# Side-chain replacements in a minibinder against 2-C-methyl-D-erythritol 2,4-cyclodiphosphate synthase

The target was a bacterial 2-C-methyl-D-erythritol 2,4-cyclodiphosphate synthase.

Target sequence: MRIGQGFDSHQWDDDVSKPLILGGIEFDSDSSLKGHSDGDVIIHACIDSLLGAAGLGDIGMFFPDNDPAYKNVDSSELLKIVVSKLYDENWEVINVDCSVIAQRPKISLRKSEIERKLSKILNAPFSVKGKHPEGLETLNGVMCLAVSLIQERHE

Starting binder sequence: GSARMRLFDAAMAVMRSPNARRYFESDDPEDQKKAAQIKGAFRSYASGGVSEEEAREMIKILREMQ

Folding the sequences together gives this model.
Amino acid sequence: MRIGQGFDSHQWDDDVSKPLILGGIEFDSDSSLKGHSDGDVIIHACIDSLLGAAGLGDIGMFFPDNDPAYKNVDSSELLKIVVSKLYDENWEVINVDCSVIAQRPKISLRKSEIERKLSKILNAPFSVKGKHPEGLETLNGVMCLAVSLIQERHE
Amino acid sequence: GSARMRLFDAAMAVMRSPNARRYFESDDPEDQKKAAQIKGAFRSYASGGVSEEEAREMIKILREMQ
């Protein structure tokens, strides 16, 4: 069995032209996150942890931030690609566990939705926890830390 | 191995090529068609349902884009 860890963070963007997407779920928000993709820090940290566990590199090596091919891309499609690649490398996902640090939104209100959607894509349990950045009131964005466990597939 | 596994490598090779930016940013219908084919290749790979023959055809098309 192998463990991986992943991290992603994005600053708030006042451009309301794109939605706030976290864990593959659109949140009602006056702000979105900066970035080339849909800004989904939860899925990005998840991908980063899986690639690390499998020894395949990191999310930036697979999906470069400055590549226009990934502009406003649906990060859940990227996760499906990564899971398929893990399968081809003879890995299966055991579980993924995430912590999201943000002043807003409240992850707990949509926790079950996120967990169901991402567990289905992973074919394994996905857990997410929201943490308020207590005393770090200057945090201008969302951070996510992910840990994954994978195992070798038997043929 | 399989053509499906090579499909991923072929699609990634196009994404790493100098032409990829043009395909995704251009207003030219031929470039837009190529962008759609690249996206379609990744979807076919992720679905797991692509046949060996379909994968080989997609690879041939992708190699011409590099």

Nothing was measured in a laboratory; every structure and outcome was a computed prediction.

## Trial 1: Arg4 to Leu

Replacing Arg4 with Leu in the binder's first helix was predicted to weaken binding. Neither design could be placed reliably on the target, so contacts could not explain the effect of removing the charge. The starting design remained the incumbent.

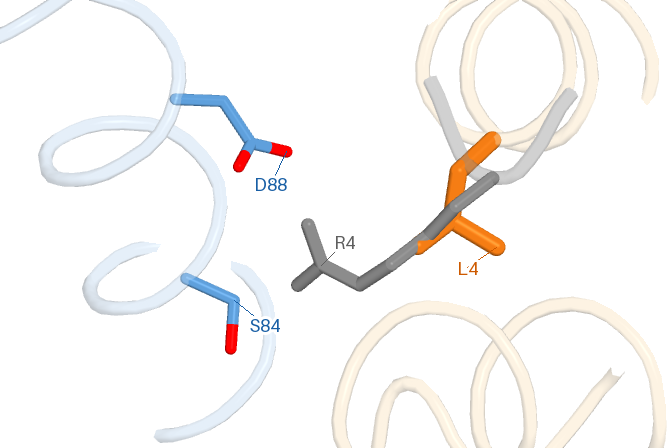
Arg4 to Leu near target Ser84 and Asp88, with the old side chain gray, the new one orange and target residues blue. Here and below, any dashes link polar atoms that lie close in one sampled model; the description keeps to bonds found in a majority of the models.

## Trial 2: Phe42 to Trp

The model indicated that Phe42 to Trp, in the binder's third helix, greatly strengthened the interface. The previously uncertain complex became well defined, with Trp42 resting against Ile81 on a target helix. The larger indole ring may have covered this hydrophobic side chain more fully. This design became the incumbent.

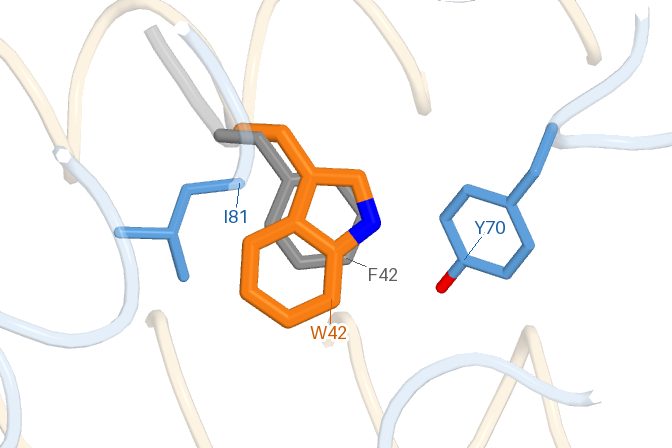
Phe42 to Trp, with target Tyr70 and Ile81.

## Trial 3: Arg21 to Val and Tyr45 to Asn

With Arg21 replaced by Val and Tyr45 by Asn, predicted binding appeared greatly diminished. Arg21, in the second helix, had hydrogen-bonded to the backbone of target Asn66 and touched Pro68. Tyr45, in the third, had lain against target Ile81 and Ser84 and hydrogen-bonded to Asp88 and the Lys85 backbone.

The variant had no reliable placement and was discarded. Both shorter side chains probably lacked the necessary reach, but their effects could not be separated.

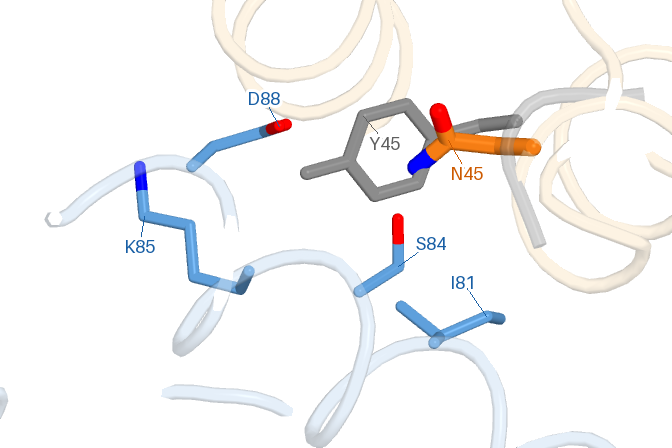
Tyr45 to Asn, with target Ile81, Ser84, Lys85 and Asp88.

## Trial 4: Asp9 to Glu

Asp9 to Glu, in the first helix, was predicted to weaken binding sharply. Asp9 had made no persistent contact with the target, whereas the longer Glu formed a salt bridge with target Lys85. That apparently favorable pairing did not explain the loss, and Asp9 was retained.

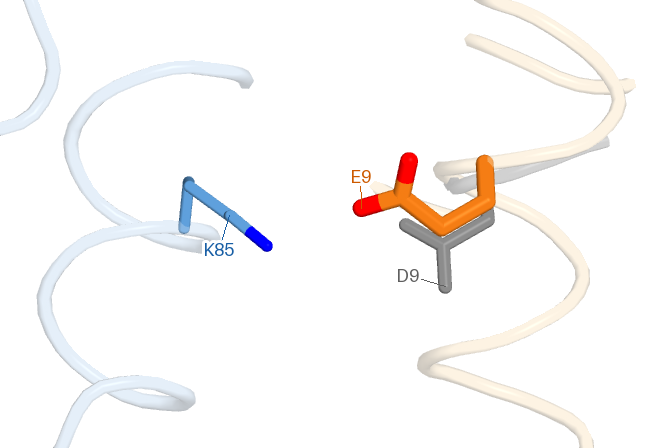
Asp9 to Glu, with target Lys85.

## Trial 5: Met15 to Lys and Trp42 to Phe

According to the model, Met15 to Lys combined with Trp42 to Phe weakened the interface. Lys15, in the first helix, preserved the methionine's contacts with target Ala69 and Tyr70 and added a salt bridge to Asp67. Phe42 still touched target Ile81.

Reverting to the smaller ring plausibly cost something, given trial 2, but Lys15 was never tested alone. Neither replacement was kept.

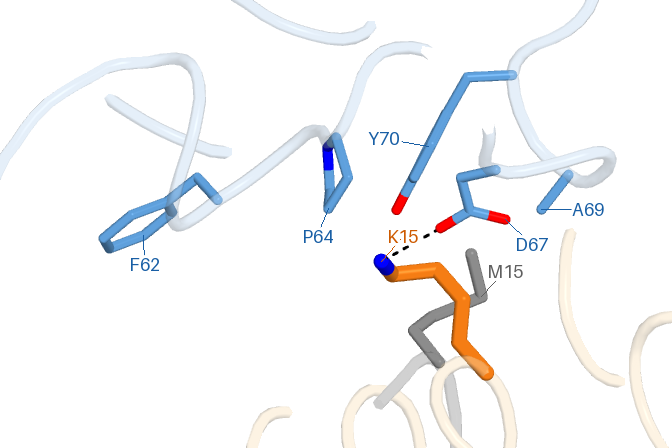
Met15 to Lys, with target Phe62, Pro64, Asp67, Ala69 and Tyr70.

## Trial 6: Met58 to Leu

In the presence of Met58 to Leu, in the fourth helix, modelled binding appeared enhanced. Neither residue made a lasting target contact, and elsewhere binder Phe24 lost its contact with target Pro68. The contacts therefore did not account for the gain, although leucine may have suited the binder's own fold. The variant became the incumbent.

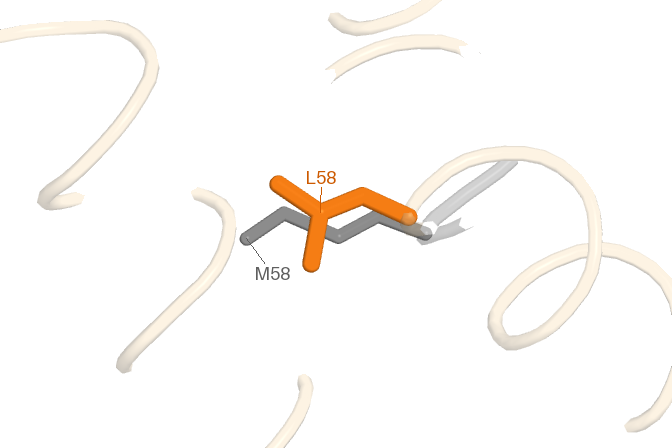
Met58 to Leu, with no target residue close enough to be drawn.

## Trial 7: Ala20 to His

Ala20 to His, in the second helix, was predicted to strengthen binding. Alanine had not engaged the target, but histidine lay against Asp67 in a target loop and hydrogen-bonded to it. Binder Arg21 gained contacts with target Asp67 and the Asn66 backbone, and Phe24 regained target Pro68.

Binder Arg4, Met15 and Arg16 lost contacts with target Asp88, Ala69 and the Met61 backbone, respectively. A firmer hold on the loop presumably outweighed these losses, and His20 was carried forward.

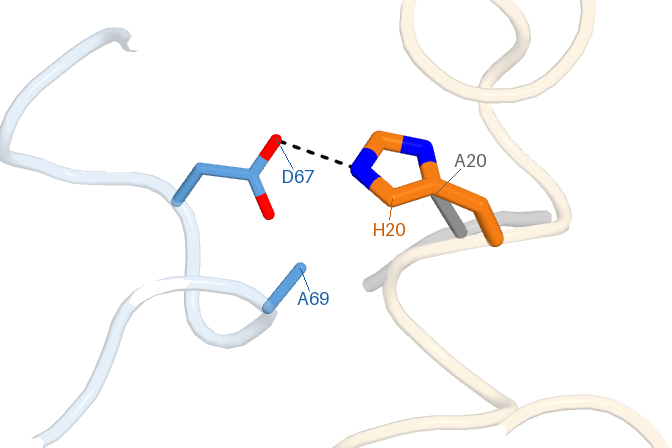
Ala20 to His, with target Asp67 and Ala69.

## Trial 8: Met5 to Ile and Arg21 to Gln

The model indicated that Met5 to Ile with Arg21 to Gln left the interface about as strong as before. Ile5, in the first helix, touched target Asp88 as methionine had. Gln21 kept the contact with target Pro68 but gave up arginine's hydrogen bonds to Asn66 and its contact with Asp67. Those interactions may have been dispensable, unless Ile5 compensated for them. The incumbent was retained.

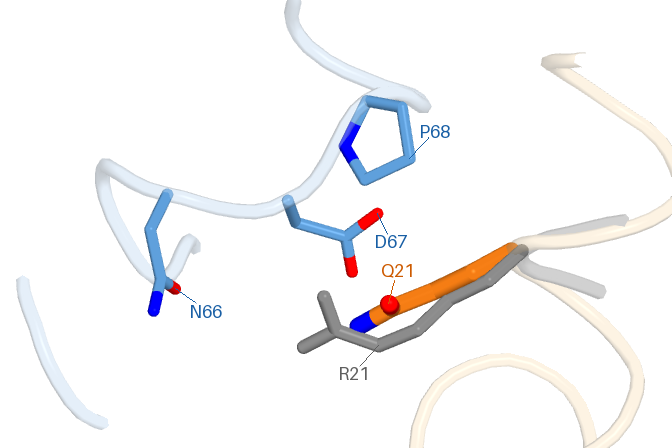
Arg21 to Gln, with target Asn66, Asp67 and Pro68.

## Trial 9: His20 to Phe

With His20 replaced by Phe, predicted binding appeared much diminished. Phenylalanine touched target Asp67 and Ala69 but could not reproduce the hydrogen bond, and binder Arg21 lost contact with Asp67. A nonpolar ring beside a carboxylate was probably a poor substitute for a polar one that could bond to it. His20 stayed.

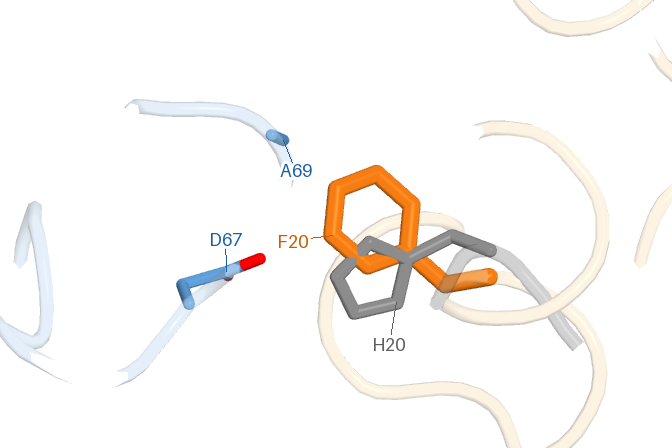
His20 to Phe, with target Asp67 and Ala69.

## Trial 10: Phe24 to Leu and Glu25 to Tyr

Phe24 to Leu together with Glu25 to Tyr, both in the second helix, was predicted to weaken binding greatly. Phe24 had covered target Pro68 and Ala69, while Leu24 reached only Ala69. Tyr25 touched Pro68 as glutamate had. Binder His20 lost its hold on target Asp67, and Arg21 its hydrogen bond to the Asn66 backbone.

Binder Arg4 gained contacts with target Ser84 and Asp88, and Phe8 with Ile81, but these apparently could not offset the loosened grip on the loop. The pair was rejected without either replacement being singled out.

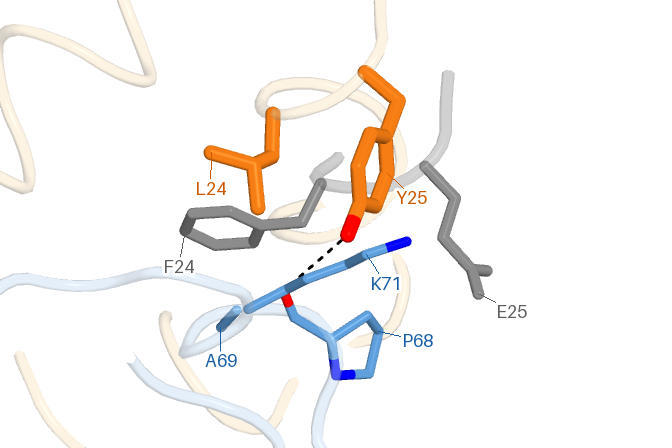
Phe24 to Leu and Glu25 to Tyr, with target Pro68, Ala69 and Lys71.

## Trial 11: Met5 to Asn

In the model, Met5 to Asn left the strength of the interface essentially intact. The shorter, polar asparagine only grazed target Asp88, which methionine had contacted, and binder Tyr45 stopped resting against that residue. Close packing with Asp88 thus seemed to contribute little. The incumbent stood.

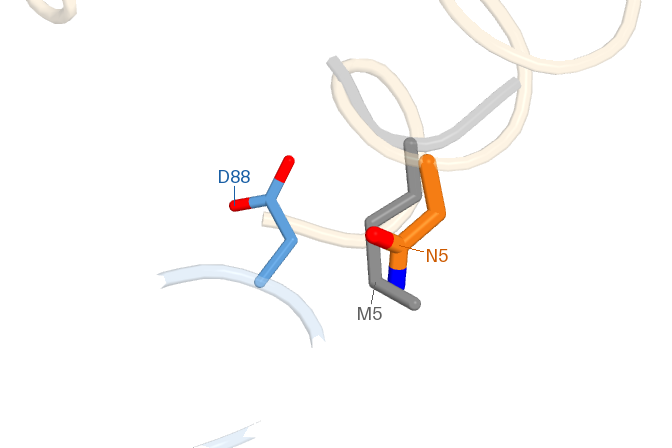
Met5 to Asn, with target Asp88.

## Trial 12: Phe8 to His and Glu25 to Lys

In the presence of Phe8 to His and Glu25 to Lys, computed binding appeared severely diminished. Phe8, in the first helix, had nestled against target Phe62 and Lys85, and Glu25 against Pro68. The variant could not be positioned reliably and was dropped. Either a more polar ring at position 8 or the charge reversal at position 25 could have been responsible.

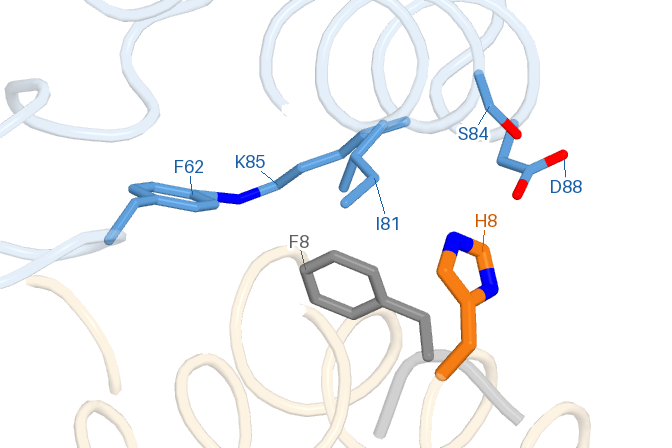
Phe8 to His, with target Phe62, Ile81, Ser84, Lys85 and Asp88.

## Trial 13: Phe8 to Arg and His20 to Lys

Phe8 to Arg with His20 to Lys was predicted to weaken binding substantially. No dependable complex emerged to replace the incumbent's contacts of Phe8 with target Phe62 and Lys85, and of His20 with Asp67. Arginine would have brought positive charge near Lys85, and a flexible lysine may not have reproduced histidine's fit. Neither explanation was isolated, and both original residues were kept.

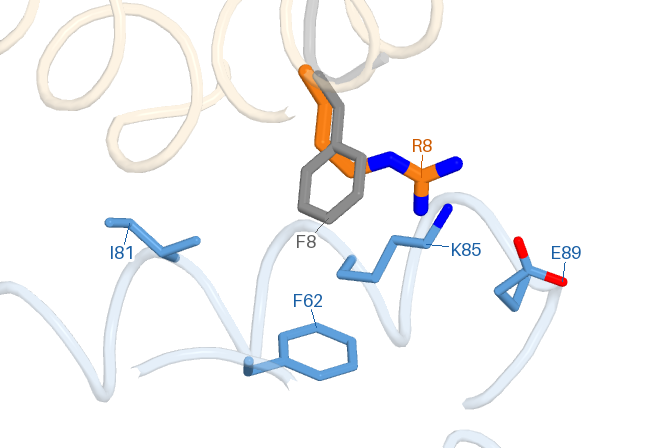
Phe8 to Arg, laid onto the earlier design's pose, with target Phe62, Ile81, Lys85 and Glu89.

## Trial 14: Phe24 to Asp

The model indicated that Phe24 to Asp greatly weakened the interface. The ring that had covered target Pro68 and Ala69 was gone, and the binder's placement became uncertain. A small, charged side chain was probably ill suited to this nonpolar part of the loop. The incumbent was unchanged.

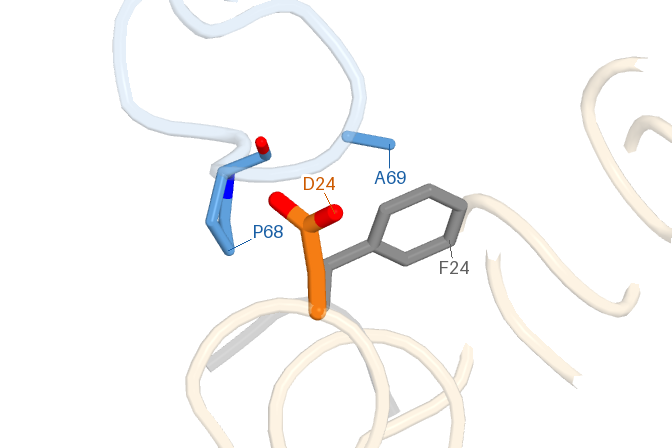
Phe24 to Asp, with target Pro68 and Ala69.

## Trial 15: Ala3 to Val and Met65 to Leu

With Ala3 replaced by Val and Met65 by Leu, predicted binding appeared enhanced. These positions, in the first and fourth helices, had no consistent target contact before or after, although binder Arg4 regained contact with target Asp88. The benefit was presumably indirect and could not be assigned to either replacement. Both entered the incumbent.

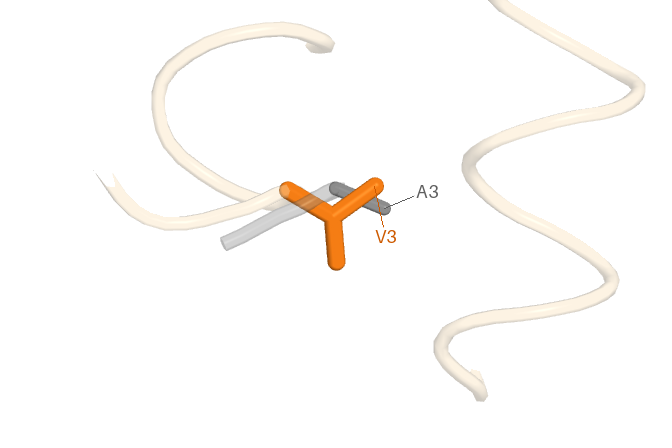
Ala3 to Val, with no target residue close enough to be drawn.

## Trial 16: Phe24 to Leu

Phe24 to Leu, this time alone, was predicted to weaken binding sharply. Without the ring against target Pro68 and Ala69, the complex was no longer well defined. Since both Leu and Asp fared poorly, the site seemed to need a broad aromatic face, and hydrophobicity alone was insufficient. Phe24 was retained.

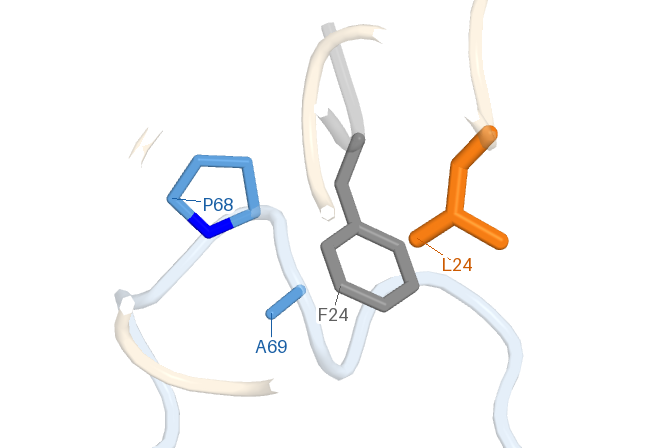
Phe24 to Leu, with target Pro68 and Ala69.

## Trial 17: Met5 to Gln

According to the model, Met5 to Gln weakened the interface. Glutamine traded the contact with target Asp88 for a hydrogen bond to Lys85, while binder Arg21 lost contact with target Asp67. Polarity alone was an unlikely cause, because Asn had been tolerated; the new bond may instead have shifted the binder unfavorably. Met5 stayed.

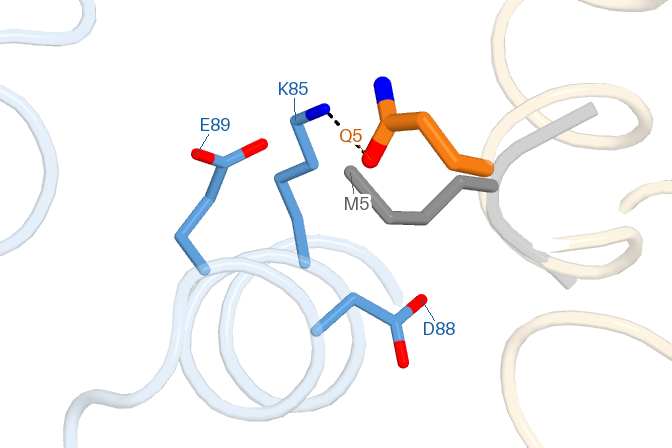
Met5 to Gln, with target Lys85, Asp88 and Glu89.

## Final design and interface requirements

The best design came from trial 15 and differed from the start by Ala3 to Val, Ala20 to His, Phe42 to Trp, Met58 to Leu and Met65 to Leu. Its interface was confidently modelled, and its predicted binding was far better than that of the starting design.

Final binder sequence: GSVRMRLFDAAMAVMRSPNHRRYFESDDPEDQKKAAQIKGAWRSYASGGVSEEEARELIKILRELQ

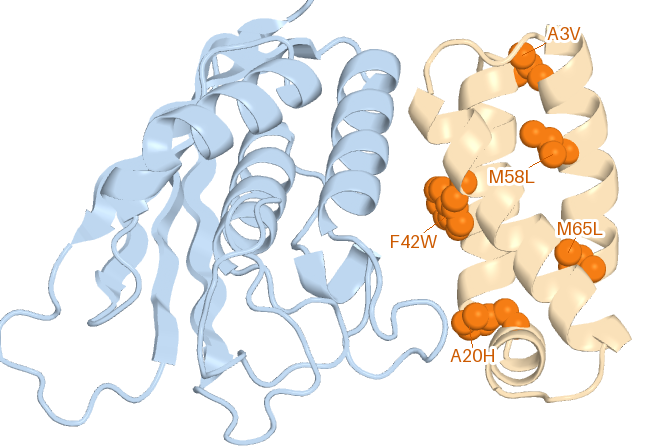
The whole final complex, with the target pale blue, the binder pale orange and side chains that differ from the start as orange spheres.

On the target's helical surface, the predictions favored aromatic side chains: binder Trp42 against Ile81, Phe8 against Phe62 and Lys85, and Tyr45 spanning Ile81, Ser84, Lys85 and Asp88 with added hydrogen bonds. Of these, only Trp42 was supported by a single replacement. Binder Ala46 fitted against target Lys80 and Ile81 and bonded through its backbone to Ser84, while Arg4 formed a salt bridge with target Asp88.

On the target loop from Asn66 to Tyr70, the predictions favored a hydrogen-bonding histidine at binder position 20, facing Asp67, and a phenylalanine at position 24, covering Pro68 and Ala69. Binder Met15, Arg21 and Glu25 supplied further loop contacts, although Arg21 appeared replaceable by Gln alongside Ile5. Away from the interface, Leu58 and the pair Val3 and Leu65 were preferred.

The predictions argued against smaller, nonaromatic residues at binder position 24 and a nonpolar ring at position 20. They also disfavored Glu9 and Gln5, even though each formed a new polar interaction with target Lys85.